Student: What is the target, and where is the site?

Tutor: It is ParB-related ThiF-related cassette protein E domain-containing protein from Bacteroidales, possibly just one domain. The site is mostly helical, with an adjoining strand. No experiment backs the structures or binding outcomes here; all are computed.

Student: The target sequence is MNLFTTLSDVLGNGCTATITIAQKDGIMTVGVLPGNDLVKDAAKNSIVPLNISGTPEELDEGFVAAIAEPIKKTTGLLVDMAAYERAAEEAKAKSKMEEERKAAEKTRKEQYNGYVALAEANLKEQKYRDALKCVESARKVATDAEWPVLDTLERKINETSGSGALFGPADDKSDGKNVTLTQAKGKKKAAPVNEDAEDNEDNDGEE

The starting nanobody, numbered sequentially like the target, is EVQLVESGGGLVQAGGSLRLSCVASGINSSLKVMAWYRQPPGNERDWVATIAGRITSLADSVKGRFTVSRDNAKNTLYLQMNSLEPEDTATYYCWDRSREIWGQGTLVTVSS

Co-folded model of the target and the binder:
């Protein structure tokens, strides 16, 4: 039985075999180490090389038969390990993706709430153009469900100013200072916001 | 035309030893590539050992406890089993890989 035909029969798809041959004083020692590139190094440490020794004539007669069953068992284990590691890695990737999505939504919601609060503060200070700019900034990060709230706020600003936003009131106190959220903080440690309700994001469809 | 007959099985207590024999008979019955397999009750046959010329290999579950050997003058294959465990309970078969023939098997029962 030929060596390569036997190896082809016992190596599973994606498996490798490393063969080392050493000779001393007429005795050859042949090591066979099966592998699989998809199996992590820690799992590979449990796979022990199969070592067979003999004269060249003894190995020609018996080496192939002696390695067939041990190598078949080991490569079956490697295929199973590779499948397990692939499934675990896919589960980890989905979990990481979900955490990133939640963090992005938290950031978006904080920005939205910040711009709405700034718009309301500017309205109270009779800075009508500044208030409208804050509403526009909120729109850039708003969900579809948040737009009607912004429409109502924009309408309120326009009614309080006594004219449409395009014309601007004659006594508008806008100065541009209160239209930017992060103007003052290098080291902001969290002003947490109570956002319980989260709309679905239809987004990162992994499939 | 070659026949294989196993013998030496029986009941033994855990920690004990048995020596199985497989005698090849018939014309041109010289041993070439031979193996031992075992079939535990209710399970599939498992490989135990191979001997080809002077080259041997053993399953990991029996390394250090079992030894395979042969006597070419007697056309006999041996399996020496030491430190037997209840998990070694099985019907043991010898197999001639070159001729693709099996023996009838010999039962080994290891009690705790």
């Amino acid at each position: 039985m030929n060596l390569f035909t036997t190896l082809s029969d016992v190596l599973g798809n994606g498996c490798t075999a490393t063969i080392t041959i050493a000779q001393k004083d007429g005795i050859m020692t042949v090591g066979v180490l099966p592998g699989n590139d998809l199996v992590k190094d820690a799992a590979k440490n449990s796979i022990v090389p199969l070592n067979i020794s003999g004269t060249p004539e003894e190995l020609d007669e018996g080496f192939v038969a002696a390695i067939a069953e041990p190598i078949k068992k080991t490569t079956g284990l490697l295929v199973d390990m590779a499948a397990y590691e692939r499934a675990a890695e896919e589960a980890k990737a989905k979990s990481k993706m979900e955490e990133e999505r939640k963090a992005a939504e938290k950031t978006r919601k904080e920005q939205y709430n910040g711009y709405v609060a700034l718009a309301e503060a500017n309205l109270k200070e009779q800075k009508y153009r500044d208030a409208l700019k804050c509403v526009e900034s909120a729109r850039k990060v708003a969900t579809d469900a948040e737009w009607p709230v912004l429409d109502t706020l924009e309408r309120k600003i326009n009614e309080t100013s006594g004219s449409g936003a395009l014309f601007g009131p004659a006594d508008d106190k806008s100065d541009g200072k209160n239209v930017t959220l992060t103007q003052a903080k290098g080291k902001k440690k969290a002003a947490p916001v109570n956002e319980d309700a989260e709309d679905n994001e239809d987004n990162d469809g992994e499939e | 035309e070659v026949q294989l007959v196993e013998s030496g099985g029986g009941l033994v207590q855990a920690g004990g030893s048995l020596r199985l024999s497989c005698v090849a008979s018939g014309i041109n019955s010289s041993l070439k590539v031979m193996a031992w397999y075992r079939q535990p009750p209710g399970n599939e046959r498992d490989w135990v050992a191979t001997i080809a010329g002077r080259i041997t290999s053993l399953a990991d579950s029996v390394k250090g406890r079992f030894t395979v050997s042969r006597d070419n003058a007697k056309n006999t294959l041996y399996l020496q089993m030491n430190s037997l465990e209840p998990e070694d309970t099985a019907t043991y078969y010898c197999w001639d890989r070159s001729r693709e023939i099996w023996g009838q098997g010999t039962l080994v029962t290891v009690s705790s």

The best design so far serves as the template. What about proline in place of the binder's Ile55 and aspartate in place of Ser57, both in CDR2?

Tutor: Ile55 rests against the target's Ile52, Glu58 and Gly62, while Ser57 touches Ala66 and hydrogen-bonds to its backbone. The pair is predicted to be severely damaging, leaving no reliable pose. Proline may distort the loop, or aspartate may bury a charge.

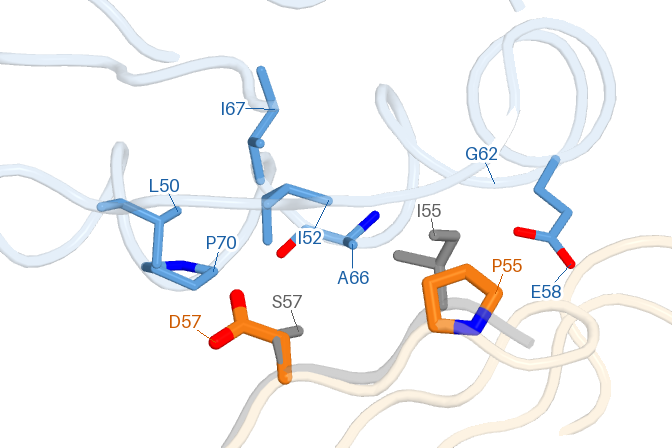
Proline 55 and aspartate 57 overlaid on the template's pose near target Ile52 and Ala66, with old side chains gray, new ones orange and target residues blue. Here and below, any dashes link polar atoms that lie close in one sampled model; the text follows the consensus of the predictions, so the two can differ.

Student: And aspartate in place of Ala52, histidine in place of Gly53, arginine in place of Ser57 and leucine in place of Arg97?

Tutor: The binder's Ala52 meets target Gly62, Gly53 grazes Glu61, Ser57 bonds to Ala66, and Arg97 in CDR3 touches Met1. The predicted effect is strongly negative, with no dependable placement. Crowding against the helix is plausible, but no single mutation can be blamed.

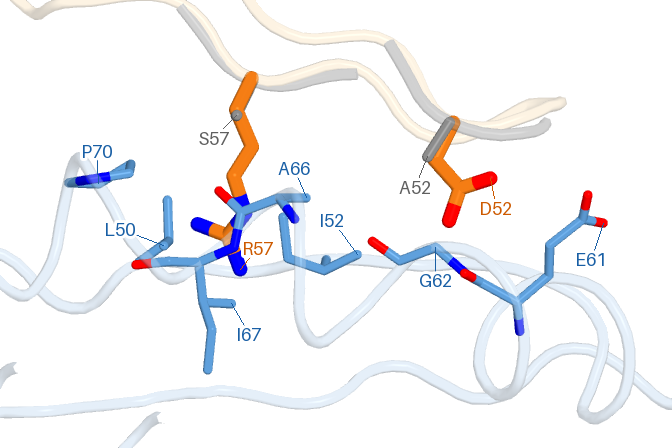
Arginine 57 and aspartate 52 overlaid on the template's pose near target Gly62 and Ala66.

Student: What about just arginine in place of Gly53?

Tutor: That glycine only brushes target Glu61. The mutation is predicted to be tolerated, without a gain, so the template stays. Arginine reaches Glu58 and Glu61, and binder Thr50 and Ile55 pick up target Ala65 and Leu59. However, Val33 loses Ala65 and Ala52 loses Gly62, so the changes may cancel.

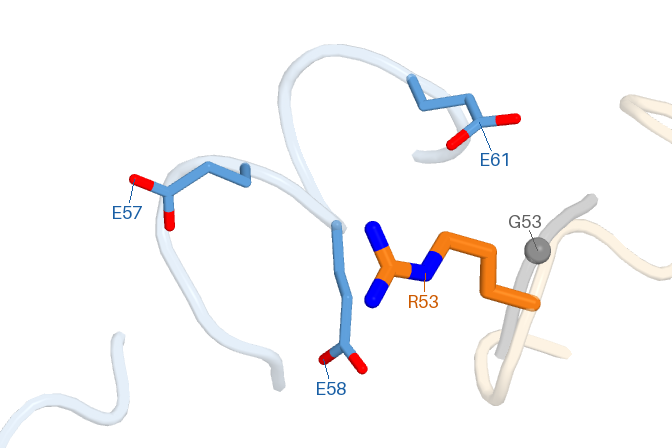
Arginine 53 with target Glu57, Glu58 and Glu61.

Student: Glycine in place of Ser57, with valine in place of Arg97?

Tutor: These positions contact the target's Ala66 and Met1, respectively. The design is predicted to impair binding greatly, and no convincing complex forms. Glycine lacks the hydroxyl that probably bonds to Ala66, though valine could also contribute.

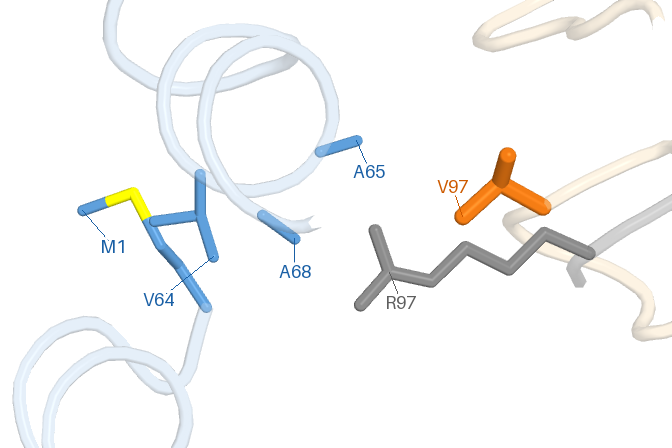
Valine 97 near target Met1, Ala65 and Ala68.

Student: Isoleucine in place of Val33, with glutamate in place of Gly53?

Tutor: Val33, in CDR1, lies against target Ala65, and Gly53 skims Glu61. This is predicted to be very damaging, with the pose left uncertain. Glutamate may be repelled by the acidic patch, or isoleucine may be too large.

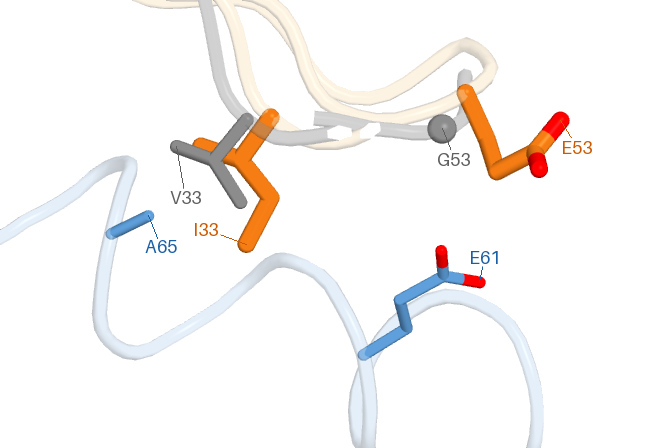
Isoleucine 33 and glutamate 53 near target Ala65 and Glu61.

Student: Lysine in place of Arg54, with glutamate in place of Ser98?

Tutor: Arg54 leans on target Glu58 and forms a salt bridge with it; Ser98 has no lasting contact. The predicted effect is positive, and this becomes the template. Lysine keeps the same interactions and Glu98 adds none, so the contacts do not explain the gain.

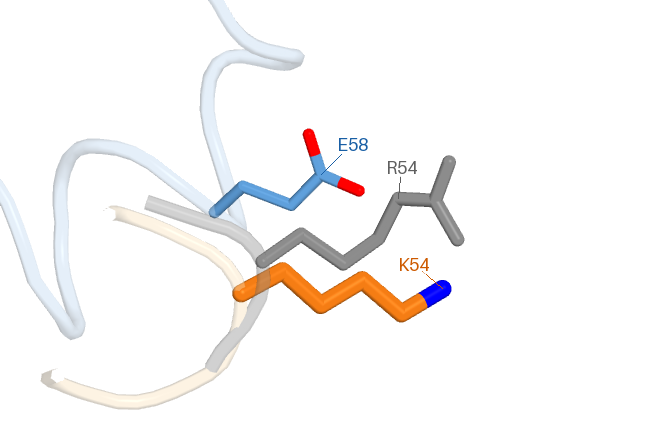
Lysine 54 with target Glu58.

Student: What about isoleucine in place of Ser29, arginine in place of Leu31, leucine in place of Ile55 and threonine in place of Ser57?

Tutor: The first two, in CDR1, make no consistent contact. Ile55 touches target Ile52, Glu58 and Gly62, and Ser57 bonds to Ala66. The set is predicted to improve binding, and all four enter the template.

Ile29 stays off the target, but Arg31 forms a salt bridge with Glu61. Leu55 adds Leu59 and Phe63 to the old contacts, while Thr57 keeps the backbone bond and gains Ile52 and Pro70. The binder's framework Asp46 also pairs with target Lys73. Fuller nonpolar packing and complementary charges probably help, though the credit cannot be divided.

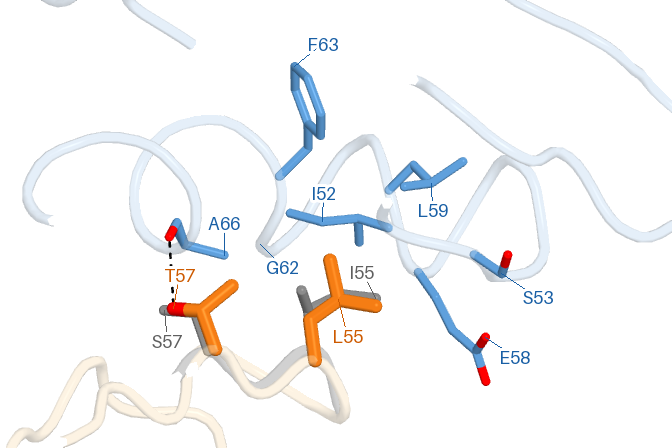
Leucine 55 and threonine 57 with target Ile52, Leu59, Phe63 and Ala66.

Student: Serine in place of Asn28, leucine in place of Arg31, serine in place of Val33 and arginine in place of Lys54?

Tutor: Asn28 has no stable contact, Arg31 bridges to target Glu61, Val33 meets Ala65, and Lys54 now simply rests on Glu58. The combination is predicted to be damaging. Arg54 restores a salt bridge to Glu58, and binder Ala52 and Leu55 gain helix contacts. Yet Leu31 and Ser33 scarcely reach their partners, and those losses may outweigh the gains.

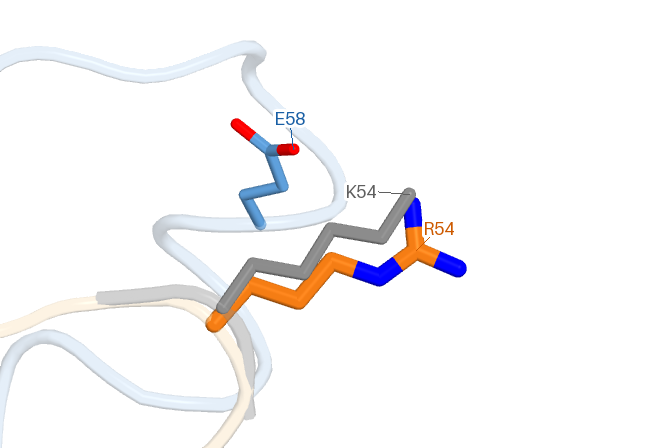
Arginine 54 with target Glu58.

Student: Asparagine in place of Thr57?

Tutor: Thr57 nestles among the target's Ile52, Ala66 and Pro70, bonding to the Ala66 backbone. The predicted effect is sharply negative, and no trustworthy pose remains. Asparagine can donate hydrogen bonds, but its amide probably fits this snug, nonpolar spot poorly.

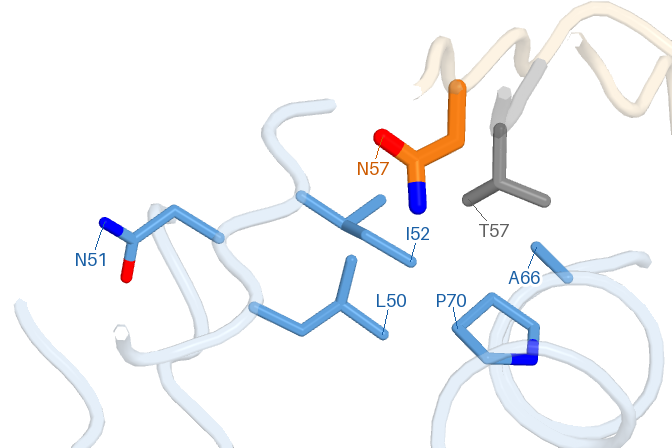
Asparagine 57 near target Ile52, Ala66 and Pro70.

Student: Leucine in place of the binder's Thr50?

Tutor: This CDR2 threonine lightly touches target Ala65 and Ala66. Leucine is predicted to impair binding severely, with no clear docking position. Light contact need not mean spare room, and the larger side chain may push the helix away.

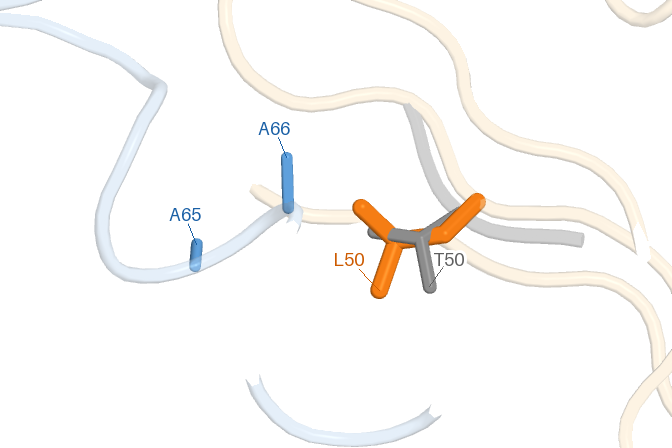
Leucine 50 near target Ala65 and Ala66.

Student: Aspartate in place of Thr57?

Tutor: Threonine supplies the bond to target Ala66 and the packing on Ile52 and Pro70. This mutation is predicted to be highly damaging, with no settled pose. A carboxylate cannot donate a hydrogen bond to a backbone carbonyl, and burying it here is probably costly.

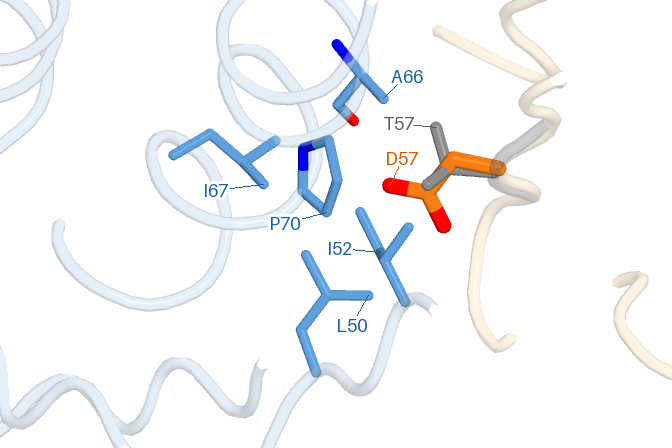
Aspartate 57 overlaid on the template's pose near target Ile52, Ala66 and Pro70.

Student: And glutamate in place of Thr57?

Tutor: The same contacts with target Ile52, Ala66 and Pro70 are at stake. Again the predicted effect is strongly negative and the placement unreliable. Extra reach apparently cannot compensate for a charge and a missing hydroxyl.

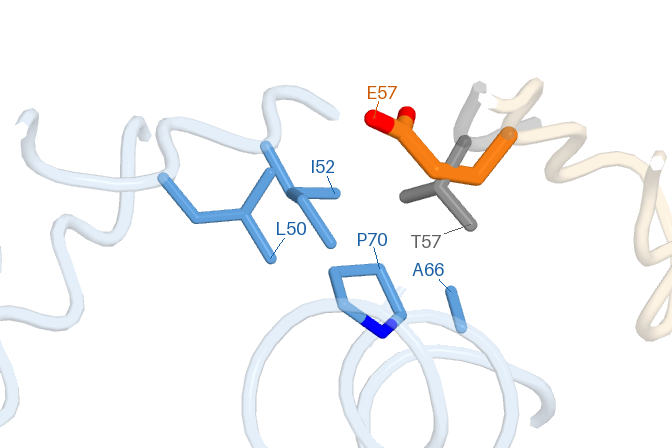
Glutamate 57 near target Leu50, Ile52, Ala66 and Pro70.

Student: Tyrosine in place of Arg31, tryptophan in place of Val33, serine in place of Leu55 and methionine in place of Thr57?

Tutor: Those residues engage, in order, target Glu61, Ala65, the patch around Leu59 and Phe63, and the Ala66 backbone. Together the mutations are predicted to impair binding greatly, yielding no credible complex. They remove a charge, a hydroxyl and nonpolar surface while adding bulk elsewhere; any of that could matter.

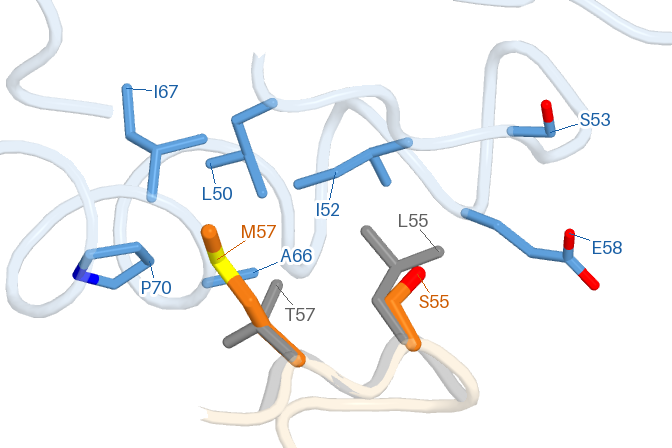
Serine 55 and methionine 57 overlaid on the template's pose near target Ile52, Glu58 and Ala66.

Student: Aspartate in place of Val33, methionine in place of Ala52, phenylalanine in place of Leu55 and valine in place of Thr57?

Tutor: The binder's Val33 and Ala52 meet target Ala65 and Gly62, while Leu55 and Thr57 span helix and strand. The design is predicted to be severely damaging, with no firm pose. Valine mimics threonine's shape without its hydroxyl, but the added charge or bulk could equally be responsible.

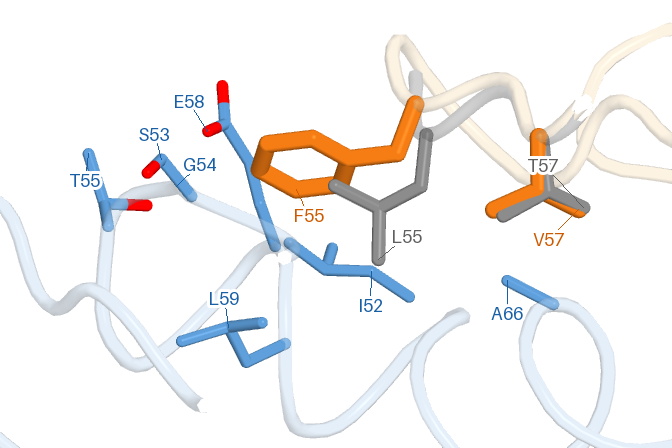
Phenylalanine 55 and valine 57 overlaid on the template's pose near target Ile52, Leu59 and Ala66.

Student: Proline in place of Val33?

Tutor: Valine sits against target Ala65. Proline is predicted to be advantageous and joins the template. It touches the same alanine, so contacts alone offer no explanation. Its compact ring may stiffen CDR1 in a suitable shape.

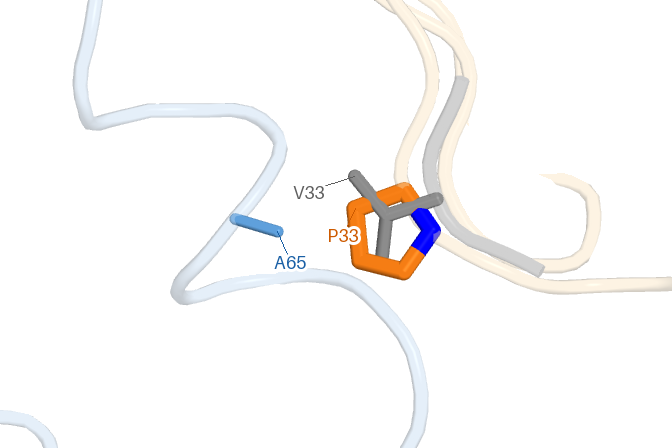
Proline 33 with target Ala65.

Student: Methionine in place of Arg97?

Tutor: Arg97 now touches target Ala65 and forms a salt bridge with Glu69. The predicted effect is neutral, so arginine stays. Methionine loses the bridge but contacts Met1 and Ala65, perhaps trading charge pairing for nonpolar packing.

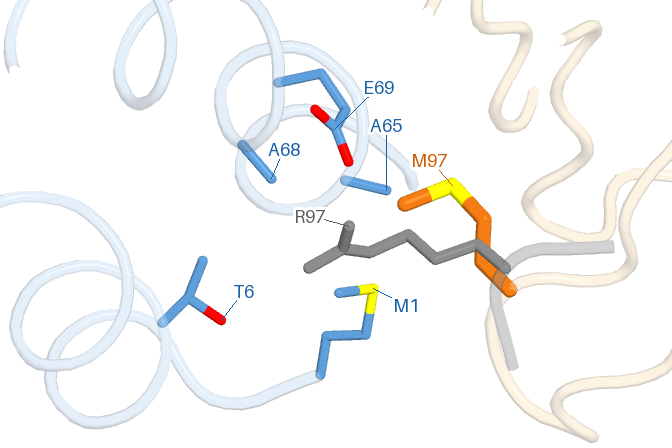
Methionine 97 near target Met1, Ala65 and Glu69.

Student: Which design is best overall?

Tutor: The template carrying Ile29, Arg31, Pro33, Lys54, Leu55, Thr57 and Glu98. It is predicted to bind far better than the start, with moderate confidence in the interface.

Its sequence is EVQLVESGGGLVQAGGSLRLSCVASGINISRKPMAWYRQPPGNERDWVATIAGKLTTLADSVKGRFTVSRDNAKNTLYLQMNSLEPEDTATYYCWDREREIWGQGTLVTVSS

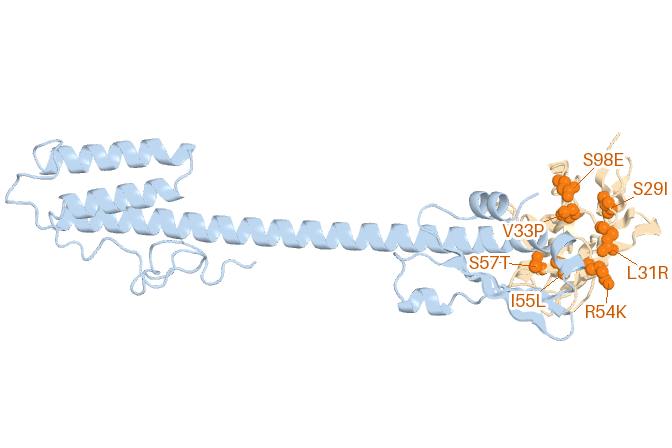
The final complex, with the target pale blue, the binder pale orange and side chains that differ from the start as orange spheres.

Student: So what does this target want from a binder?

Tutor: The predictions favor a small hydroxyl side chain at binder position 57, bonding to the target's Ala66 backbone beside Ile52 and Pro70. They favor an aliphatic residue at 55, with leucine reaching Leu59 and Phe63, and compact residues against the helix: proline at 33, threonine at 50 and alanine at 52.

Around this core, the favored design sets Arg31, Lys54 and Arg97 against target Glu61, Glu58 and Glu69, although methionine serves about equally at 97. In the framework, Tyr37 hydrogen-bonds to Glu69, Trp47 covers Glu69 and Pro70, and Asp46 pairs with Lys73; none of these three is varied.

The clearest things to avoid are asparagine, aspartate or glutamate at 57 and leucine at 50. Bulky or acidic residues at 33 and 52 also look unfavorable, though that evidence comes only from combined mutations.